# Shaping an antibody interface against a DUF5615 protein

The target is a bacterial DUF5615 domain-containing protein: MKVYLDEDLSPVLAGLLRNHGIDATTAQDVGNVQLEDRAQLAYAAREGRAIVTANVIDFIALAHGAIATNTEHAGIVLVPSSFRGDEFHAIADAIFQALKPYRGGLHGLVLYLRRE

The starting binder is an antibody Fv, with heavy and light variable domains: VH: EVQLQESGPSLVKPSQTLSLTCSVTGDSFKSDLWSWIRKFPGNKLEYMGYIDNNGKTGYHPSLKSRISITRDTSKNQYYLQLNSVTTEDTATYYCASDFNFVWGAGTTVTVSS VL: DIVLTQSPATLSVTPGDSVSLSCRASQSISKYLHWYQQKSHESPRLLIKYADELESGIPSRFSGSGSGTDFTLSINSVETEDFGMYFCQQSLRSLLTFGGGTKLEIK

Predicted structure:
Amino acid sequence: MKVYLDEDLSPVLAGLLRNHGIDATTAQDVGNVQLEDRAQLAYAAREGRAIVTANVIDFIALAHGAIATNTEHAGIVLVPSSFRGDEFHAIADAIFQALKPYRGGLHGLVLYLRRE
Amino acid sequence: EVQLQESGPSLVKPSQTLSLTCSVTGDSFKSDLWSWIRKFPGNKLEYMGYIDNNGKTGYHPSLKSRISITRDTSKNQYYLQLNSVTTEDTATYYCASDFNFVWGAGTTVTVSS
Amino acid sequence: DIVLTQSPATLSVTPGDSVSLSCRASQSISKYLHWYQQKSHESPRLLIKYADELESGIPSRFSGSGSGTDFTLSINSVETEDFGMYFCQQSLRSLLTFGGGTKLEIK
Repeated sequence: MKVYLDEDLSPVLAGLLRNHGIDATTAQDVGNVQLEDRAQLAYAAREGRAIVTANVIDFIALAHGAIATNTEHAGIVLVPSSFRGDEFHAIADAIFQALKPYRGGLHGLVLYLRRE
Repeated sequence: EVQLQESGPSLVKPSQTLSLTCSVTGDSFKSDLWSWIRKFPGNKLEYMGYIDNNGKTGYHPSLKSRISITRDTSKNQYYLQLNSVTTEDTATYYCASDFNFVWGAGTTVTVSS
Repeated sequence: DIVLTQSPATLSVTPGDSVSLSCRASQSISKYLHWYQQKSHESPRLLIKYADELESGIPSRFSGSGSGTDFTLSINSVETEDFGMYFCQQSLRSLLTFGGGTKLEIK
């Protein structure tokens, strides 16, 4: 399982996800902190990584646009505002549980995180 | 494994700024909360604040007006500055890597005339 | 802020006794509680992480249990090197907070 955390998420989450055996990278790790949301999604797609983001509205719109243009992505994991940004373990656990059924990757799915 | 070590003065006068350095060695590129924690002479621990790998900080509410945590990634160091100290700031100061569960050795700072 | 209340404040025991130390959280913290031992002039030493995971190199006489709001550190047959301070710490949310500590001392 491979993920890419956009710049709005704490890089601490990448470390916690790695403890769950998830291959996690961040926008900070690869120098992408200034990229717009569309470029973030495109980068994650090229790397075969599901993007994890708290920017729910913009990434839903990008997912719809990808369908309309027949453009593939490797999945989107949405972190809803019901999670506080400093609930690092709760967010990491929710990501792990959401990805658990998809060992082969998300293949363009959009998942909305739920609390455990 | 990550190792942390504190350095700085052991004696600071009231009203001055306490400045400490944490040097990080080993696996210094792991993402974590890089924190400062102090132990008062009564064995009470206080989490003072942190800096993350994005440079975002969080501070204890009672310290917000006088604390600053900064970092220099090129030196693998992060810093504590505590302004306007009083004798109540006398403590042993630790730096720590929160989710790696690693602590420095600690440095005792006395605030006295 | 998440408040951790440790009890008792002091526990006086004879080597060989078995003891339990309590940590109670002001709100649920799931399993995101850690136990440290601190002896005089030393840095805190991690004993238990995530409520019940014994840290590598820690003697098996130490164990942790609990979830949610009520957590326990157990020491089966206290040894002379076990005397000192014990702290719990929560890591559900920043700022990470500590309990007030329990002093384990020789009777």

The site has two main parts. One is a helix presenting the target's nonpolar Pro11, Val12 and Leu16. The other is a charged loop, with Arg84, Asp86 and Glu87, that leads into a helix bearing Phe88, His89 and Asp93. At the start, the heavy chain covers the first part and reaches across to Phe88 and His89, while the light chain meets the second.

Binder residues always carry the label heavy or light, and unlabelled residues belong to the target. Numbering runs sequentially along each chain, without an antibody scheme. Every structure here is predicted, and every binding outcome is computed from those structures rather than measured. Each variant is compared with the template, the best design so far.

## The heavy loops around Pro11 and Val12

Heavy D52L is predicted to reduce affinity for the target. In CDR-H2, the aspartate grazes Ser10 and Pro11, while the leucine only brushes Ser10. The light chain gains contacts with Asp86, Glu87 and Phe88, so the contacts do not readily explain the loss.

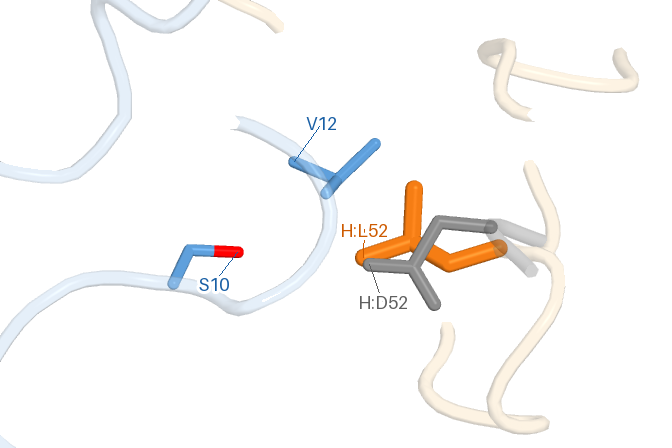
Heavy D52L near Ser10 and Val12, with the old binder laid onto the new pose, the old side chain gray, the new one orange and target residues blue. The close-ups each come from a single predicted structure, whose polar contacts are dashed; some don't hold up in repeat predictions, and the text doesn't count them.

Heavy F99G has a strongly unfavorable effect on computed binding. This CDR-H3 phenylalanine spans both parts of the site, resting against Val12, Leu16, Phe88 and His89. With glycine, the binder has no reliable placement, probably because nothing is left to cover that largely nonpolar patch.

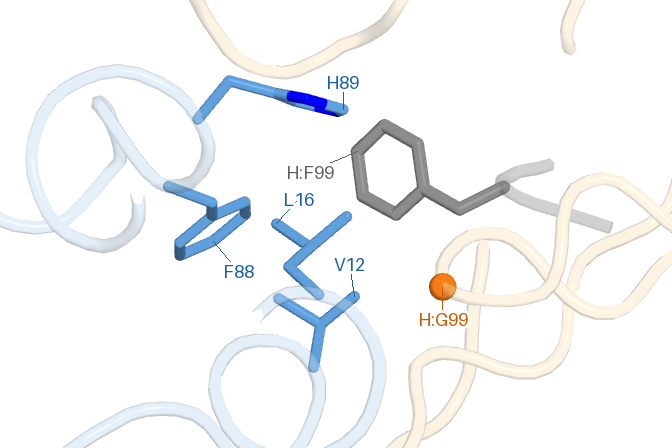
Heavy F99G beside Val12, Leu16, Phe88 and His89.

Heavy N53D leaves predicted binding about as it is. Neither side chain makes a lasting target contact from this CDR-H2 position, and the starting design remains the template.

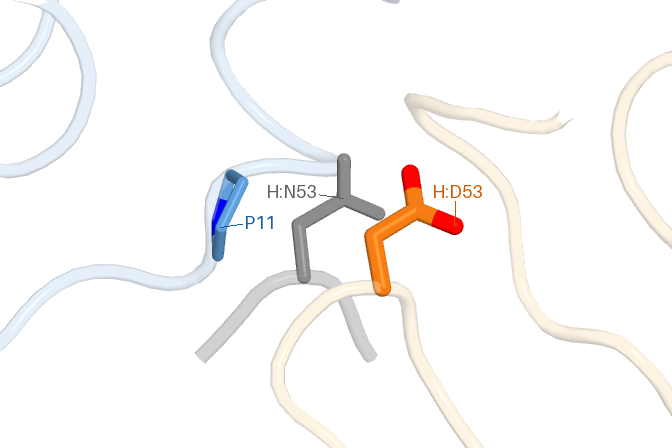
Heavy N53D near Pro11.

Combining heavy N53D, N54A and G58A is likely an improvement. Heavy Ala54 keeps the asparagine's contact with Pro11 but gives up Gln28, heavy Asp53 grazes Pro11, and heavy position 58 still has no steady contact. Across the interface, light Arg93 gains a salt bridge to Glu87, and light Ser94 a backbone hydrogen bond to Asp86. The reshaped CDR-H2 may seat the whole Fv differently, though no single change can take the credit. All three enter the template.

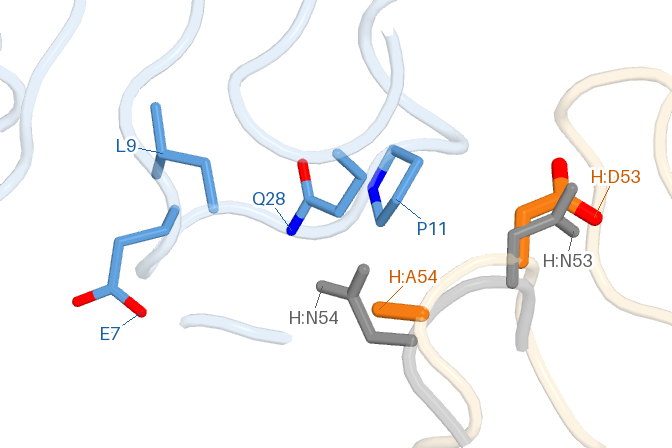
Heavy N54A and N53D with Glu7, Leu9, Pro11 and Gln28.

## Around Phe88, His89 and Asp93

The variant with heavy F99R, light Y32K and light R93P is predicted to reduce affinity sharply. It removes the central phenylalanine, a tyrosine that hydrogen-bonds to Asp93, and the arginine paired with Glu87. No dependable pose emerges, and the damage cannot be divided among the three changes.

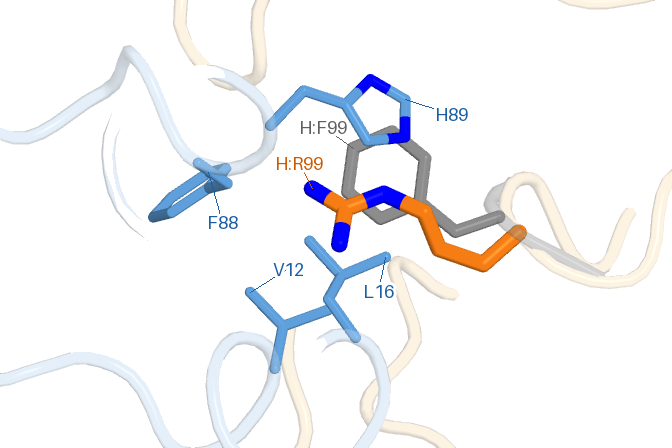
Heavy F99R with Val12, Leu16, Phe88 and His89, the variant laid onto the earlier design's pose.

For heavy D32G, Y50D and F99L together, the computed effect on binding is very unfavorable. In the template, heavy Asp32 only skims Val12 and heavy Tyr50 skims Phe88, while heavy Phe99 packs broadly. Leucine preserves that position's nonpolar character, yet the variant's placement is uncertain, and any of the changes could be responsible.

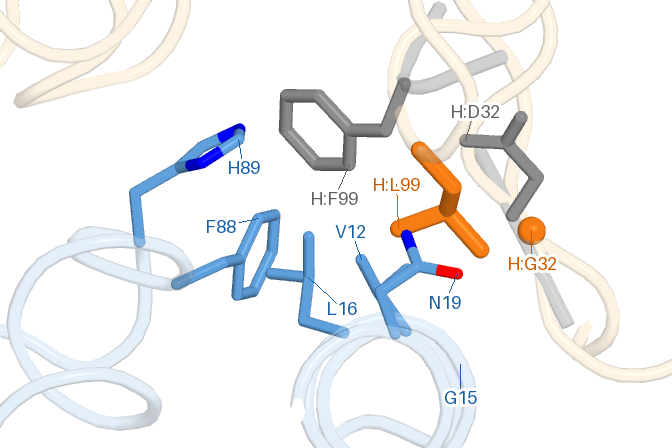
Heavy F99L and D32G among Val12, Gly15, Leu16, Asn19, Phe88 and His89.

Light S94R greatly weakens predicted binding. The arginine keeps the serine's backbone-to-backbone hydrogen bond from CDR-L3 to Asp86, adds another hydrogen bond there, and lies against Asp86 and Phe88. These contacts do not explain the result, a reminder that touching more of the target need not help.

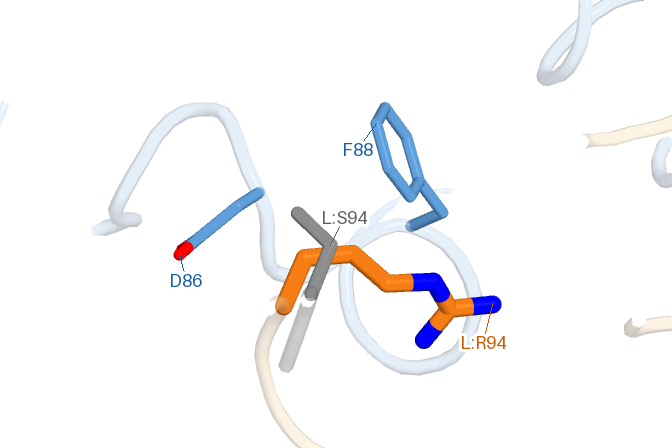
Light S94R beside Asp86 and Phe88.

Light Y32G is likely a major setback. The CDR-L1 tyrosine rests on His89 and Ala90 and hydrogen-bonds to Asp93, and without it the complex cannot be modelled with confidence. A ring tipped with a hydroxyl seems well suited to this spot, offering both a packing surface and a partner for the carboxylate.

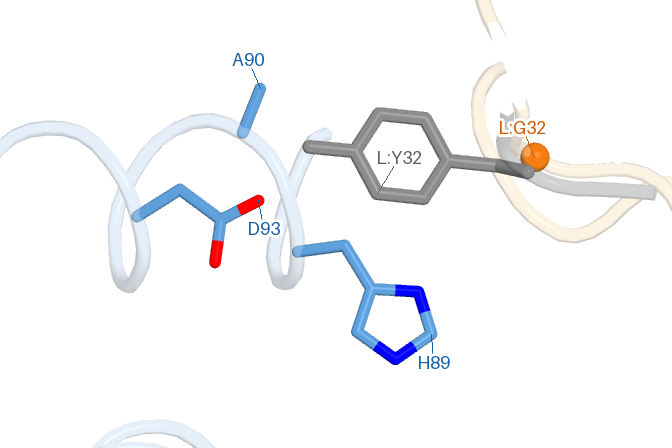
Light Y32G with His89, Ala90 and Asp93, the variant laid onto the earlier design's pose.

## From the Arg18 helix to the light loops

Together, heavy S31D, heavy D52L and light L96Y are predicted to enhance affinity. In CDR-H1, heavy Asp31 replaces the serine's glancing contacts with packing against Gly15 and a salt bridge to Arg18. Heavy Leu52 trades a hydrogen bond to Ser10 for nonpolar contact with Val12. Light Tyr96 hydrogen-bonds to His89, where leucine had no steady contact.

Each pairing makes chemical sense, but none is isolated here. Heavy D52L fares worse alone in the starting design, so it either depends on context or is outweighed by its companions. This variant becomes the template.

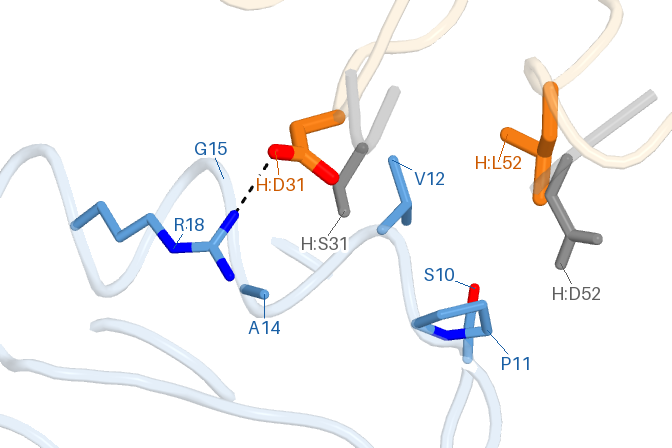
Heavy S31D and D52L with Ser10, Pro11, Val12, Ala14, Gly15 and Arg18.

Light S94G is unfavorable for modelled binding. In this template, the serine nestles against Asp86 and Phe88 as well as hydrogen-bonding to Asp86. Glycine retains only the backbone-to-backbone bond. Neighboring light Leu92 and light Arg93 lose some packing, and light Lys31 loses a salt bridge to Glu116. A more flexible CDR-L3 is one plausible cause.

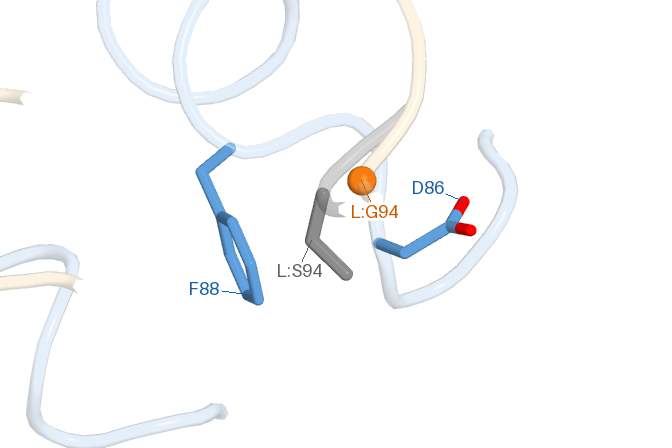
Light S94G beside Asp86 and Phe88.

Light D52T leaves expected binding essentially unchanged. Neither residue engages the target consistently from this CDR-L2 position, and the change is not kept.

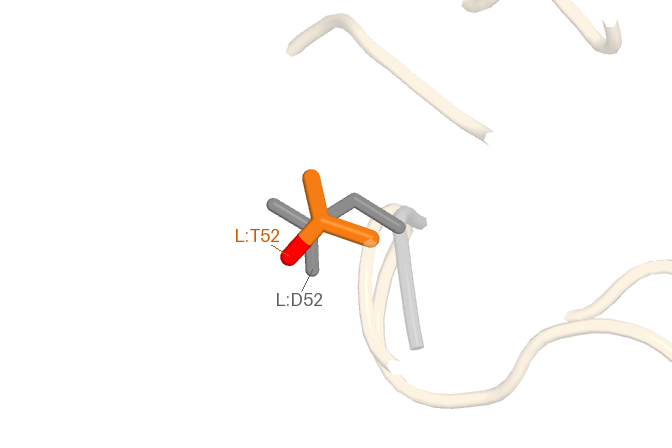
Light D52T, with no target residue close enough to draw.

Heavy L52D with light S94G and Y96S is likely a setback. Heavy Asp52 still touches Val12, and light Gly94 holds the hydrogen bonds to Asp86 but loses the serine's packing. Light Ser96 drops the tyrosine's bond to His89, and the bridge from light Lys31 to Glu116 disappears. The result agrees with light S94G alone, so it says little about the other two changes.

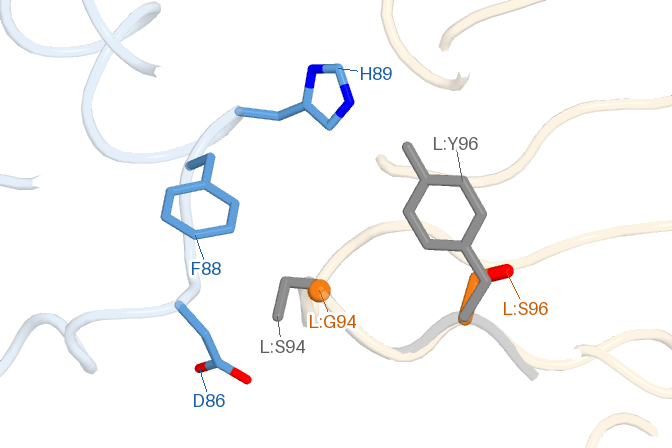
Light S94G and Y96S with Asp86, Phe88 and His89.

## CDR-L3 and the charged loop

The variant carrying heavy Y50F, light S91F and light R93T is predicted to lower affinity greatly. Heavy Tyr50 and light Ser91 have only faint contacts, with Phe88 and His89 respectively, while light Arg93 supplies the salt bridge to Glu87. The variant finds no convincing pose. Lost charge pairing or crowding near His89 could contribute, but these are not tested separately here.

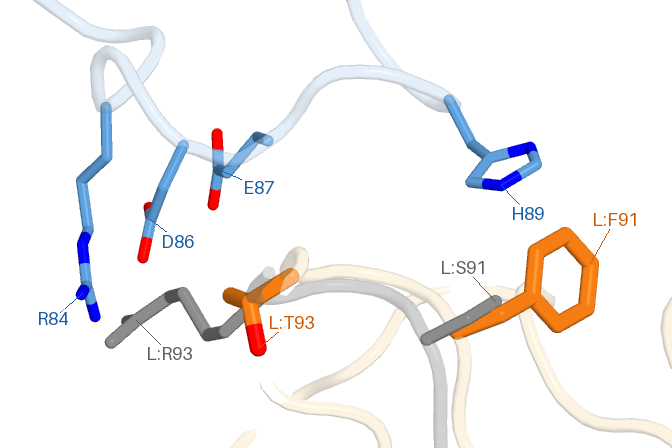
Light R93T and S91F with Arg84, Asp86, Glu87 and His89.

Light R93L alone is strongly unfavorable for predicted binding. Leucine still lies against Arg84 and removes the closeness of two positive charges. However, it loses the packing on Asp86 and the salt bridge to Glu87, and light Lys31 again parts from Glu116. The arginine's fit with the acidic residues appears to outweigh any repulsion from Arg84.

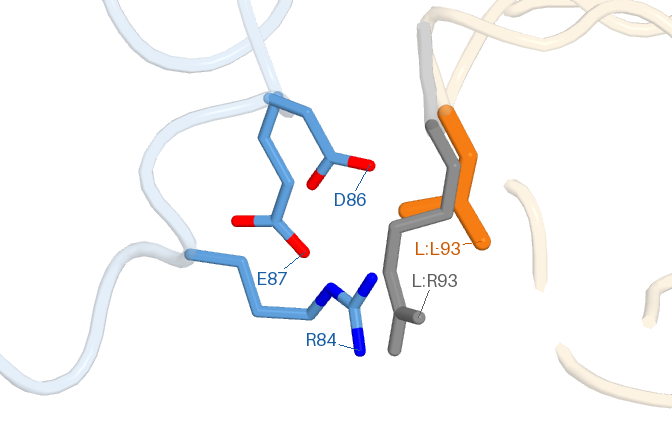
Light R93L beside Arg84, Asp86 and Glu87.

Light R93K, S94Y and Y96T together weaken computed binding. Light Lys93 stays near the like charge of Arg84 without reproducing the arginine's packing or salt bridge. Light Tyr94 reaches Phe88 and hydrogen-bonds to His89 but abandons Asp86, while light Thr96 loses the bond to His89. In this combination, at least, keeping a positive charge is not enough to hold the loop contacts.

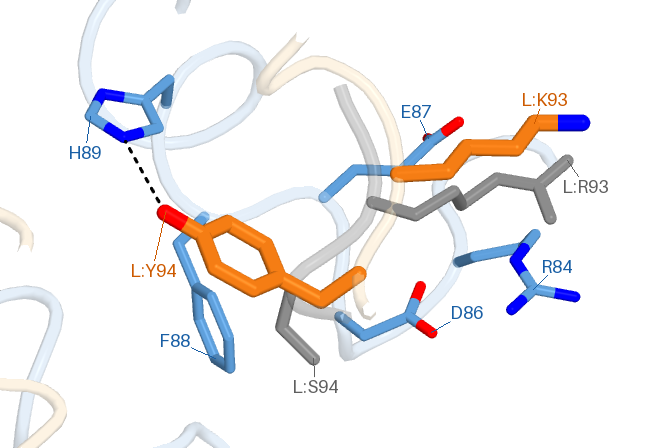
Light S94Y and R93K with Arg84, Asp86, Glu87, Phe88 and His89.

## The two helices and the Asp86 edge

Heavy F99V is predicted to be an affinity-enhancing change. Valine gives up the ring's contacts with Val12, Phe88 and His89, keeps Leu16, and adds Gly15 and a backbone hydrogen bond to Asn19. Heavy Asp98 now hydrogen-bonds to His89 in place of light Tyr96. Heavy Asp31 reaches Pro11, although it also nears the like-charged Asp29. Heavy Leu52 leaves Val12, and light Leu92 leaves Glu87.

Given how poorly glycine does here, a compact, branched side chain may preserve enough nonpolar contact while letting the interface resettle. Valine joins the template.

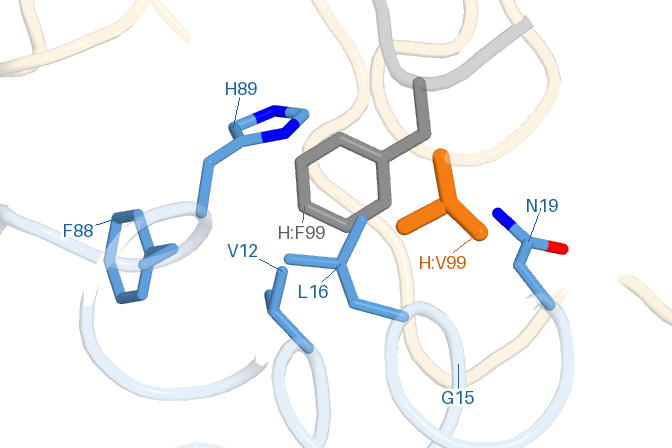
Heavy F99V among Val12, Gly15, Leu16, Asn19, Phe88 and His89.

Heavy F29L and V99F with light S94G are likely a large setback. Heavy position 29 has no steady contact either way. Heavy Phe99 regains Val12 and His89 but loses Gly15 and Asn19, and light Gly94 merely brushes Asp86. Heavy Leu52 returns to Val12 as heavy Leu33 leaves it, and heavy Asp31 slips off Pro11. The variant undoes one gain and repeats one loss, which may together account for the size of the drop.

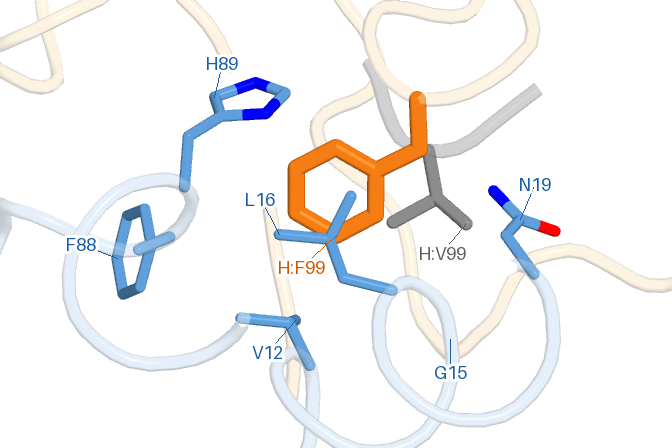
Heavy V99F among Val12, Gly15, Leu16, Asn19, Phe88 and His89.

For light K31R, S94W and Y96T, the predicted effect on binding is unfavorable. Light Arg31 preserves the salt bridge that the lysine now makes to Asp93. Light Trp94 keeps the backbone bond and adds packing against Asp86 and Phe88. Light Thr96 loses the tyrosine's slight contact with Phe88 and His89, and heavy Asp98 stops packing against His89. Weaker coverage of the histidine may matter, but the cause is not isolated, and the template stays.

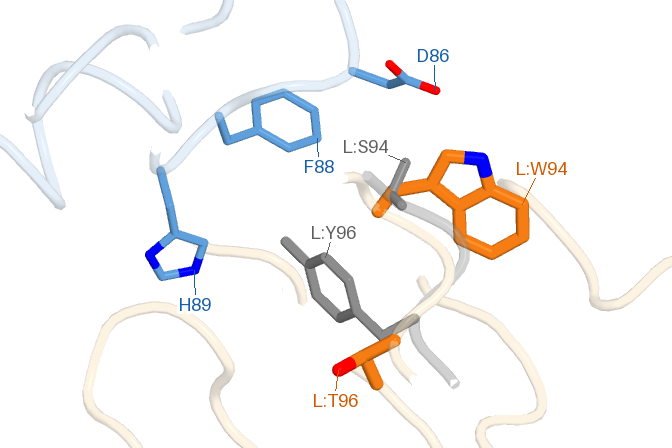
Light S94W and Y96T with Asp86, Phe88 and His89.

## The whole interface

The best design carries heavy S31D, D52L, N53D, N54A, G58A and F99V, plus light L96Y. It is predicted to bind far better than the start, with a confidently modelled interface.

Its sequence is: VH: EVQLQESGPSLVKPSQTLSLTCSVTGDSFKDDLWSWIRKFPGNKLEYMGYILDAGKTAYHPSLKSRISITRDTSKNQYYLQLNSVTTEDTATYYCASDVNFVWGAGTTVTVSS VL: DIVLTQSPATLSVTPGDSVSLSCRASQSISKYLHWYQQKSHESPRLLIKYADELESGIPSRFSGSGSGTDFTLSINSVETEDFGMYFCQQSLRSLYTFGGGTKLEIK

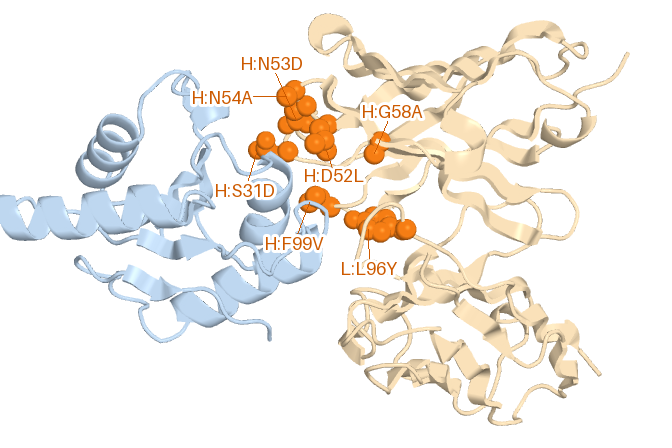
The final complex, with the target pale blue, the binder pale orange and side chains that differ from the start as orange spheres.

Along the helix from Pro11 to Asn19, the predictions favor nonpolar packing bordered by complementary charges. Valine is preferred to phenylalanine at heavy 99, and heavy Leu33 covers Val12 and Phe88. Heavy Asp31 pairs with Arg18 and heavy Lys30 with nearby Asp29, although neither pairing is tested alone.

On the other side, they favor tyrosine at light 32 for His89 and Asp93, arginine at light 93 for Glu87, and a small serine at light 94 with its backbone bonded to Asp86. Light Lys31 also pairs with Asp93, while heavy Asp98, heavy Phe101, light Tyr50 and light Ser91 surround His89 with aromatic and polar groups.

The predictions argue against glycine at heavy 99, light 32 or light 94, and against leucine at light 93. Every variant that replaces light Arg93 or puts a bulky residue at light 94 fares worse, though most carry other changes too. This site appears to favor side chains that fit their local partners over those that simply add contacts.